# Substitutions in a minibinder against toxin Doc

The target was toxin Doc from Bacillota: MKRLTRHQVLRLHTMLINETGGCYGLRDEGLLDSALNAPFQSFDGEDLYQTVPAKAARLGFSLINNHAFIDGNKRIGILVMLTFLEMNGFTPDCTDDELIQLGLQLAAGQMDDRQLLDWIIDHV

The starting binder was: DREERLAERLYRTIPVAFEIFARETGTRRDRAFRRALARLAQGSPELRASVDELVAELAANEDQ

Predicted complex (target, then binder):
């Protein structure tokens, strides 16, 4: 299974800020590391998130809600989640408006990572 | 082609990201403006170079 590195995520974030606006910068390095590692956590030798869609859902949710960046936590969370899915052979079929609403719902606490997983499954 | 799909993912997500940013900051959400932003981003030599480099790195990632 392919993963994004911390360096790659930081470069993607910088690209997003350059193109869409806001402030650069990582507010908390530990919160970023926590978000990037959460999908790959295991207990008693078994992964908590066993599938690519399940890992992608946790990744997107954690990036949006951990608030590791000064700006663009919603934007980077959606981009990294979709990039992770694409790297691992999944391409969600959805409109741009659906993606926008997904990001806003996640940030407002209206959707957890299980509901995000259900959304991914329904669109791949 | 994996690189083509990754590039398309990055280019498509930029205008979506702008709309999320615009809604958070109260910036006017004009579909014509959003479309123009996407077109400019895809036309920028600097963005194209950045996307190409990122896509090459992402496509070269090994399984873990």
């Amino acid at each position: 299974m392919k993963r994004l590195t911390r360096h790659q995520v930081l470069r993607l974030h910088t690209m997003l800020i350059n193109e869409t606006g806001g402030c650069y910068g990582l507010r908390d390095e530990g919160l970023l590391d926590s978000a990037l590692n959460a999908p790959f956590q295991s207990f008693d030798g078994e992964d908590l998130y066993q599938t690519v869609p399940a890992k992608a859902a946790r990744l997107g949710f954690s990036l949006i809600n951990n608030h590791a960046f000064i700006d663009g936590n919603k934007r980077i969370g959606i981009l990294v989640m979709l990039t992770f899915l694409e790297m691992n052979g999944f391409t969600p079929d959805c409109t741009d408006d659906e993606l926008i609403q997904l990001g806003l719902q996640l940030a407002a606490g209206q959707m957890d990572d299980r509901q995000l997983l259900d959304w991914i499954i329904d669109h791949v | 082609d994996r690189e083509e799909r990754l590039a398309e993912r990055l280019y498509r997500t930029i205008p979506v990201a702008f709309e999320i940013f615009a809604r958070e900051t109260g910036t006017r959400r004009d579909r014509a403006f959003r479309r123009a932003l996407a077109r400019l981003a895809q036309g920028s030599p600097e963005l194209r170079a950045s996307v190409d480099e990122l896509v090459a790195e992402l496509a070269a990632n090994e399984d873990q």

Nothing here was measured; all structures and outcomes were computed.

## 1. Leucine 10 to methionine, arginine 12 to phenylalanine

In the binder's first helix, Leu10 lay against target Leu12 and Leu79, while Arg12 formed a salt bridge with target Asp96 and hydrogen-bonded to the Cys94 backbone. The design was flagged as probably far looser than the starting binder, which remained the incumbent.

Met10 kept only target Leu12, and Phe12 found no stable partner. Either the poorer hydrophobic fit or the lost polar bonds could have been responsible.

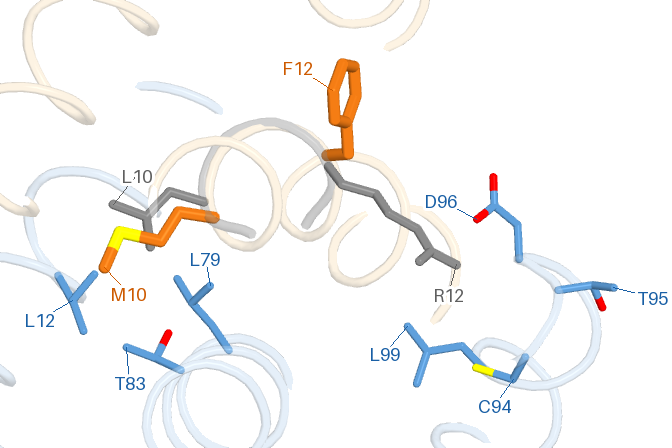
Leucine 10 to methionine and arginine 12 to phenylalanine, with old side chains gray, new ones orange, and target residues including Leu12, Leu79 and Asp96 blue. The close-ups each come from a single predicted structure, whose polar contacts are dashed; the text goes by what most predictions agree on, which may be fewer bonds.

## 2. Leucine 10 to alanine, leucine 54 to phenylalanine

Binder Leu10 touched target Leu12 and Leu79, and Leu54, in the third helix, met target Arg11, Leu12 and Met15. In predicted binding, the pair was a large step backward from the incumbent.

No reliable complex emerged. Alanine may have left a cavity, or the rigid ring may have fitted poorly beside it.

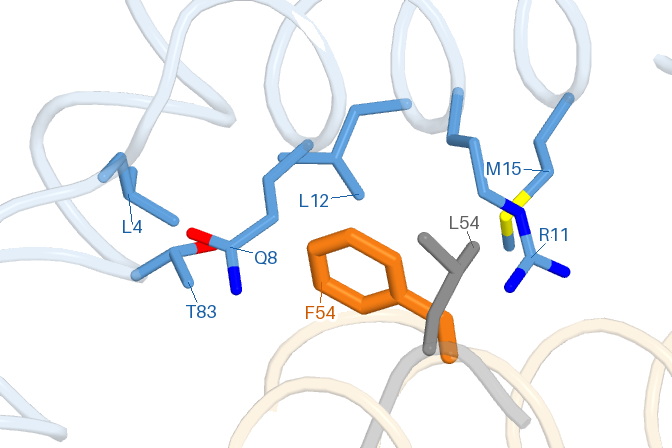
Leucine 54 to phenylalanine, with target Arg11, Leu12 and Met15.

## 3. Alanine 17 to aspartate, isoleucine 20 to aspartate

Both first-helix residues rested on target Arg75, and Ile20 also reached target Lys74. The variant's predicted engagement with the target faded sharply.

Its placement was too uncertain to read contacts. Although aspartates might seem suited to these basic neighbors, burying short, charged side chains probably cost more than any pairing returned.

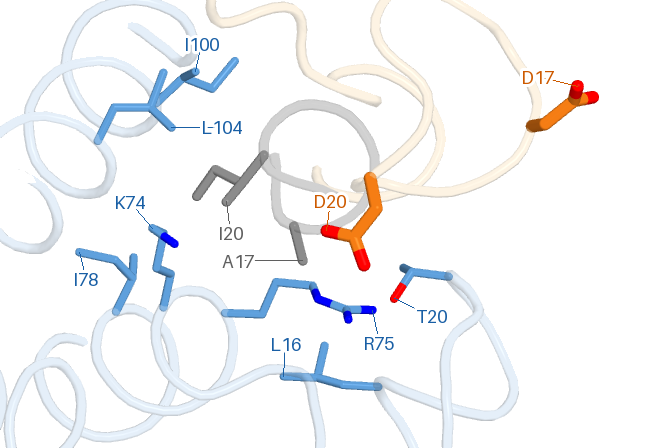
Alanine 17 and isoleucine 20 to aspartate, overlaid on the incumbent's pose, with target Lys74, Arg75 and Ile78.

## 4. Arginine 9 to glutamate, leucine 54 to phenylalanine

First-helix Arg9 leaned on target Leu82 and paired with Glu86; binder Leu54 sat against target Arg11, Leu12 and Met15. When introduced together, these substitutions severely impaired modelled binding.

There was no trustworthy pose. Glutamate could have repelled target Glu86, and phenylalanine had now appeared in two poor designs, though never alone.

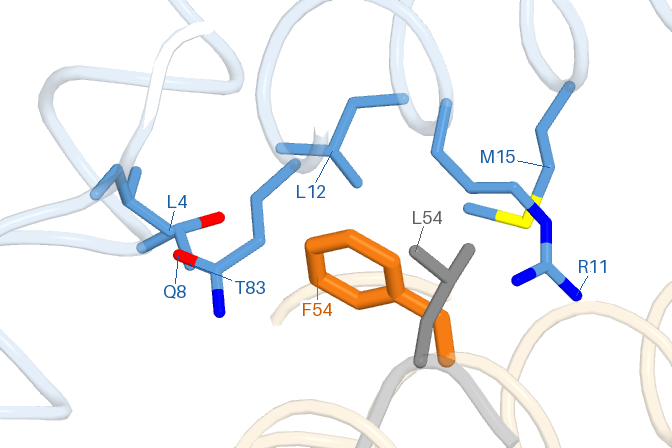
Leucine 54 to phenylalanine, with target Gln8, Arg11, Leu12 and Met15.

## 5. Alanine 17 to methionine, aspartate 63 to glutamine

Binder Ala17 touched target Arg75, and Asp63, in the binder's tail, formed a salt bridge with target Lys2. The substitutions badly compromised predicted affinity.

Met17 added target Leu16, Ile78 and Leu99, but Gln63 held nothing steadily, and binder Glu53 and Leu47 released target Arg11 and Met15, respectively. Loosening along the third helix and tail may have outweighed the extra packing.

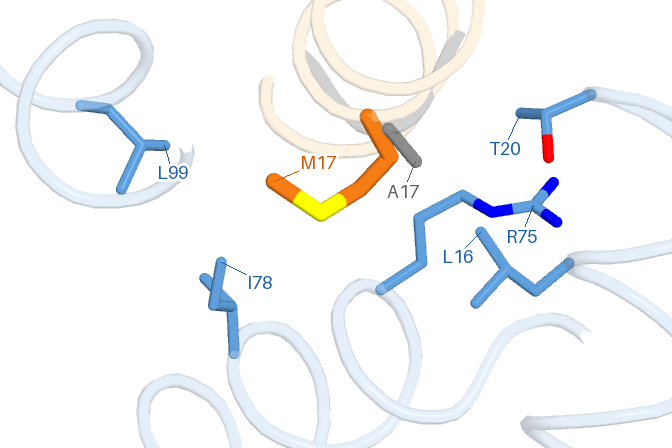
Alanine 17 to methionine, with target Leu16, Arg75, Ile78 and Leu99.

## 6. Leucine 54 to methionine, asparagine 61 to isoleucine

Binder Leu54 contacted target Arg11, Leu12 and Met15. In the tail, Asn61 hydrogen-bonded to target Lys2, Arg3 and Gln8 and touched Met87. The computed best guess was that binding stayed about the same, so the incumbent stood.

Flexible Met54 kept leucine's partners. Ile61 lost the hydrogen bonds but lay against target Lys2 and Met87, while binder Glu57 picked up a bond to target Gln8, perhaps compensating.

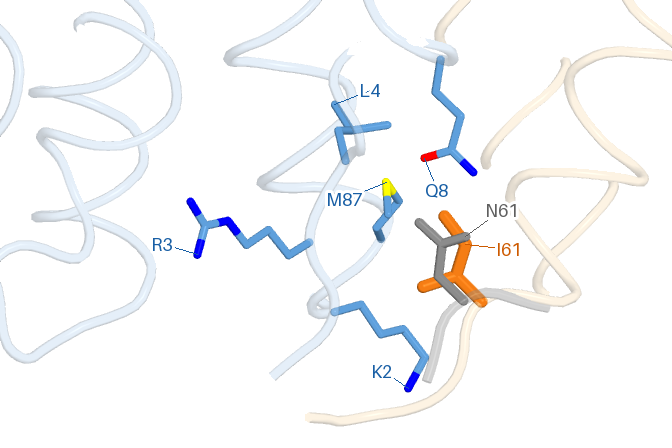
Asparagine 61 to isoleucine, with target Lys2, Arg3, Gln8 and Met87.

## 7. Glutamate 24 to aspartate, aspartate 63 to alanine

First-helix Glu24 ran along target Lys74 and paired with its charge, while binder Asp63 paired with target Lys2. This design registered as probably much looser than the incumbent.

The shorter Asp24 kept the salt bridge without the packing, and Ala63 only grazed the target. Binder Leu10, Ile14 and Phe21 also shed contacts, suggesting a disturbance beyond either site.

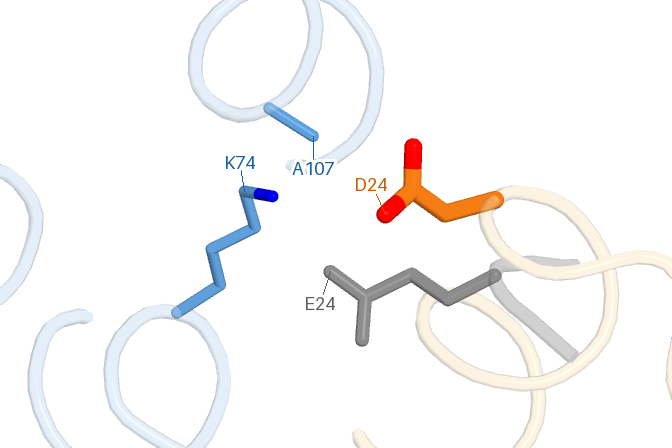
Glutamate 24 to aspartate, with target Lys74 and Ala107.

## 8. Alanine 41 to leucine, leucine 47 to alanine

Second-helix Ala41 had no lasting target contact, whereas third-helix Leu47 covered target Met15 and Glu19. For predicted binding, the exchange was a major setback.

Leu41 reached target Glu19, but Ala47 scarcely did, and binder Ile14 lost it. Bulk on the second helix apparently could not replace bulk on the third.

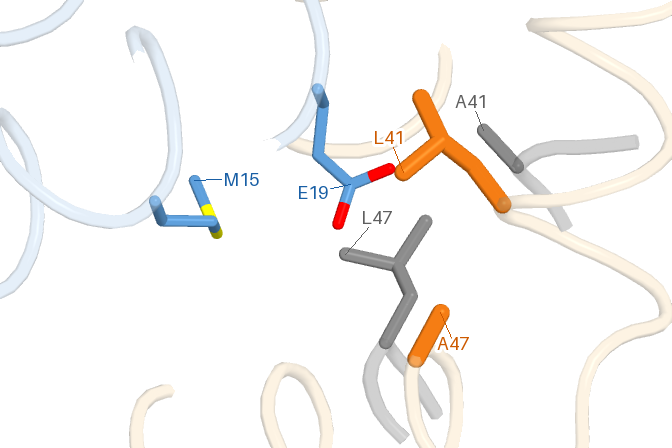
Alanine 41 to leucine and leucine 47 to alanine, with target Met15 and Glu19.

## 9. Phenylalanine 21 to arginine, leucine 54 to isoleucine

First-helix Phe21 lay across target Thr20, Gly21, Gly22 and Arg75; binder Leu54 met target Arg11, Leu12 and Met15. The variant's predicted engagement intensified, and it became the incumbent.

Ile54 retained the same partners. Arg21 touched target Gly21 and Arg75, despite the latter's like charge. The contacts did not explain the gain, although isoleucine's branching may have fitted better, or arginine may have suited a partly exposed site.

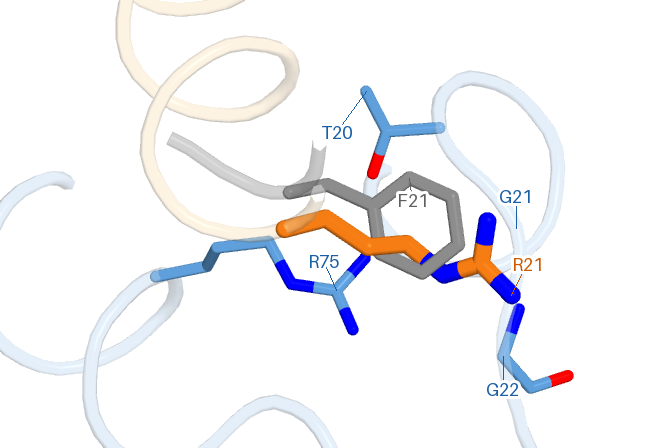
Phenylalanine 21 to arginine, with target Thr20, Gly21, Gly22 and Arg75.

## 10. Arginine 9 to alanine, glutamate 57 to phenylalanine

Binder Arg9 engaged target Leu82 and Glu86, and third-helix Glu57 paired with target Arg11. Introduced into the new incumbent, the substitutions greatly impaired predicted binding.

Ala9 lost steady contact, and Phe57 settled on target His7 and Gln8, while binder Asn61 let go of target Arg3, Gln8 and Met87. The ring's packing probably could not repay the lost salt bridges and disturbed tail.

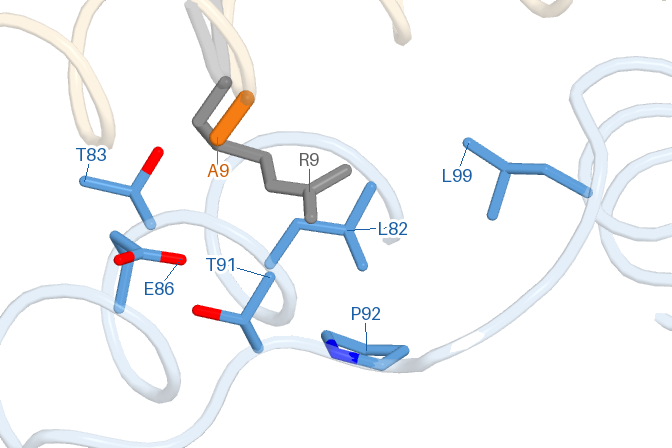
Arginine 9 to alanine, with target Leu82 and Glu86.

## 11. Alanine 41 to lysine, glutamate 53 to aspartate

Binder Ala41 now brushed target Glu19, while third-helix Glu53 lay along target Arg11 in a salt bridge. The pair boosted predicted affinity and was carried forward.

Asp53 kept only the bridge, and Lys41 had no consistent partner. Binder Ile14, Val16 and Ile20 gained target Met15, Asp96 and Ile100, respectively, although other contacts lapsed. The benefit may have come indirectly, from a reseating of the first helix.

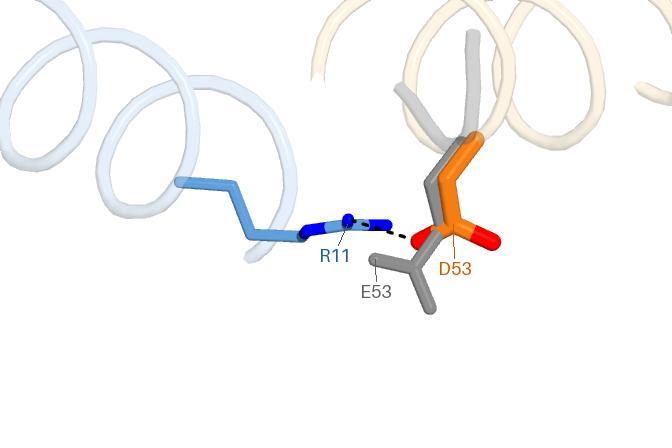
Glutamate 53 to aspartate, with target Arg11.

## 12. Isoleucine 14 to leucine, isoleucine 20 to leucine

On the first helix, Ile14 touched target Met15 and Glu19, and Ile20 touched target Ile100. The expectation from modelling was stronger binding, and this design became the incumbent.

Leu14 traded target Met15 for Leu16, while Leu20 spread across target Ile100, Gly103 and Leu104. Leucine branches farther from the backbone and favors helices more than isoleucine does, which could have helped at either position.

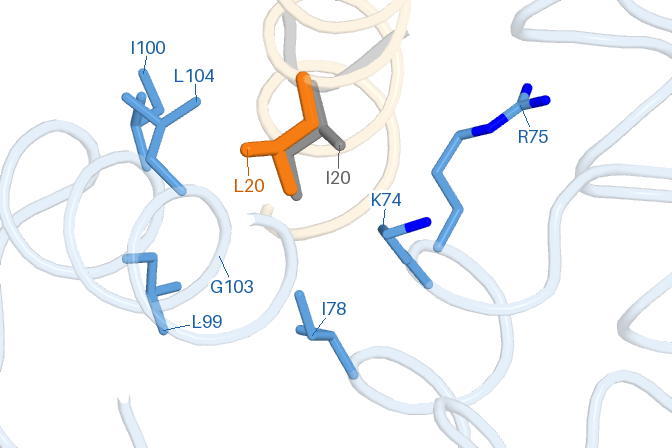
Isoleucine 20 to leucine, with target Ile100, Gly103 and Leu104.

## 13. Threonine 13 to glycine, glutamate 19 to lysine

In the binder's first helix, Thr13 rested on target Leu79, and Glu19 on target Ile100. The variant's predicted engagement fell away steeply.

No dependable pose remained. Glycine removes the side chain and tends to destabilize helices, making it a plausible cause, but this design did not separate it from the charge reversal.

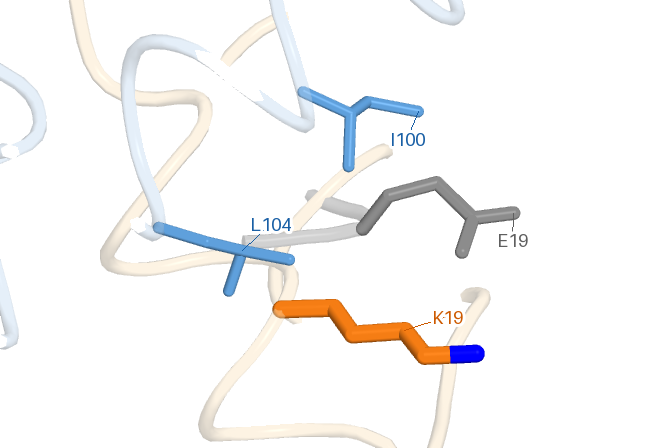
Glutamate 19 to lysine, overlaid on the incumbent's pose, with target Ile100 and Leu104.

## 14. Alanine 17 to leucine, glutamate 57 to aspartate

Binder Ala17 touched target Arg75, and binder Glu57 met target Gln8 and Arg11. In predicted binding, the pair was neither a gain nor a loss, and it was not kept.

Leu17 added target Leu16 and Ile78; Asp57 preserved the Arg11 salt bridge and hydrogen-bonded to Gln8. Position 17 apparently had room for a larger side chain, though the added contacts brought no net benefit.

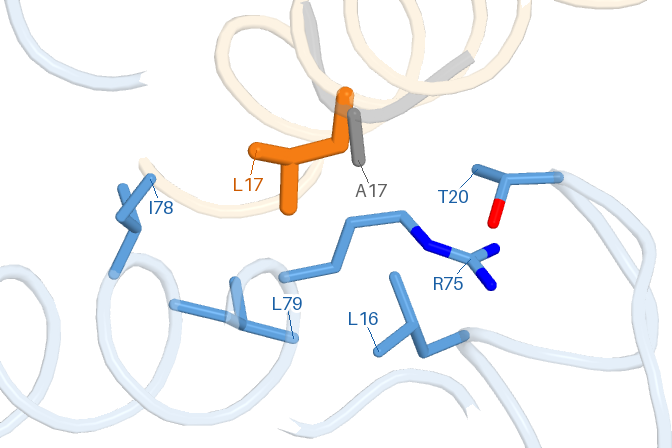
Alanine 17 to leucine, with target Leu16, Arg75 and Ile78.

## 15. Arginine 2 to leucine, phenylalanine 18 to leucine

On the first helix, Arg2 skimmed target Lys2 and Met87, and Phe18 lay on target Thr20. The variant's predicted engagement remained steady, and the incumbent stayed.

Leu2 was similarly peripheral, and Leu18 still reached target Thr20, suggesting that the ring was dispensable. Binder Asp63 lost its bridge to target Lys2 without evident net cost.

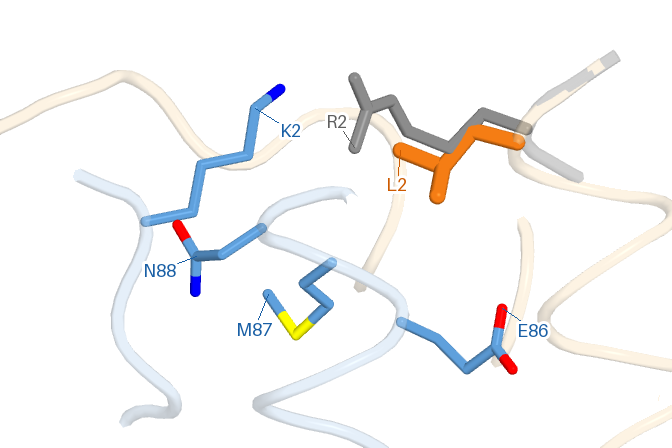
Arginine 2 to leucine, with target Lys2, Glu86 and Met87.

## 16. Leucine 10 to isoleucine, glutamate 19 to lysine

Binder Leu10 contacted target Leu12 and Leu79, and binder Glu19 touched target Ile100. Once introduced, the substitutions had no appreciable effect on predicted binding and were not retained.

Ile10 made only glancing contacts, while Lys19 still lay on target Ile100, presumably through its aliphatic stem. Tolerance of lysine here pointed to glycine as the likelier problem in design 13.

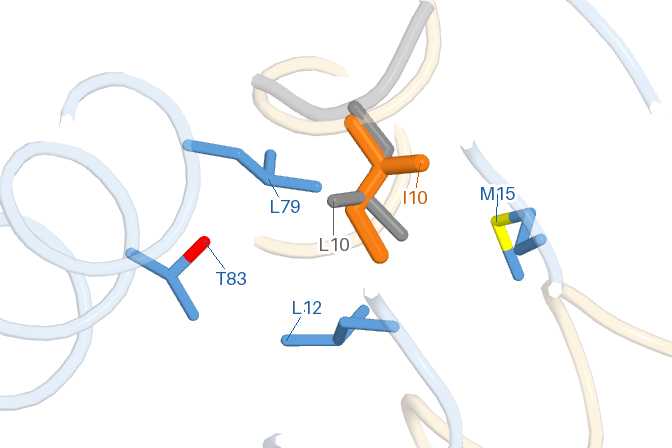
Leucine 10 to isoleucine, with target Leu12, Met15 and Leu79.

## What the predictions favored

Design 12 was the best overall, with a confidently modelled interface and far better predicted binding than the start: DREERLAERLYRTLPVAFELRARETGTRRDRAFRRALARLKQGSPELRASVDDIVAELAANEDQ

It carried Leu14, Leu20, Arg21, Lys41, Asp53 and Ile54. These arrived in pairs, so none earned individual credit.

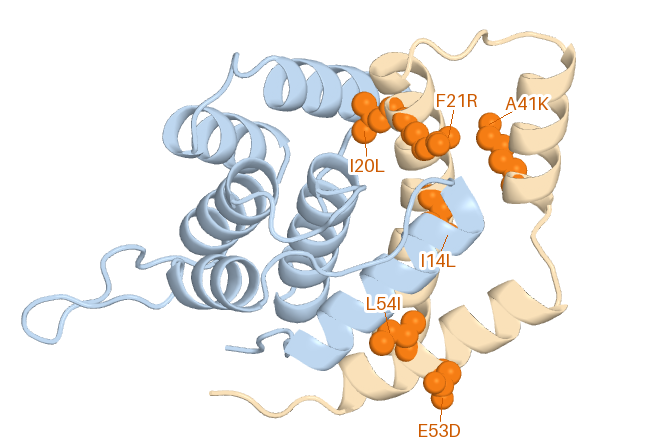
The final complex, with the target pale blue, the binder pale orange, and side chains that differ from the start as orange spheres.

Along the binder's first helix, the predictions favored aliphatic side chains at 10, 14, 16 and 20, facing target Leu12, Leu16, Leu79, Leu99, Ile100 and Leu104. Binder Thr13 and Arg21 added packing, and Arg5, Arg9 and Glu24 supplied flanking salt bridges to target Glu86 and Lys74. On the third helix, they favored aliphatic residues at 47, 54 and 58, with acids at 53 and 57 facing target Arg11. Binder positions 2, 18, 19 and 61 tolerated the replacements tried, and 17 accepted alanine or leucine.

With the caution that every substitution had a partner, the predictions argued against glycine at binder position 13, aspartates at 17 and 20, phenylalanine at 54, alanine at 10 or 47, and removing Arg9. Both designs replacing Asp63 also fared poorly, although its salt bridge alone did not seem essential. Modest reshaping that preserved charge pairing generally did better than adding bulk to gain contacts.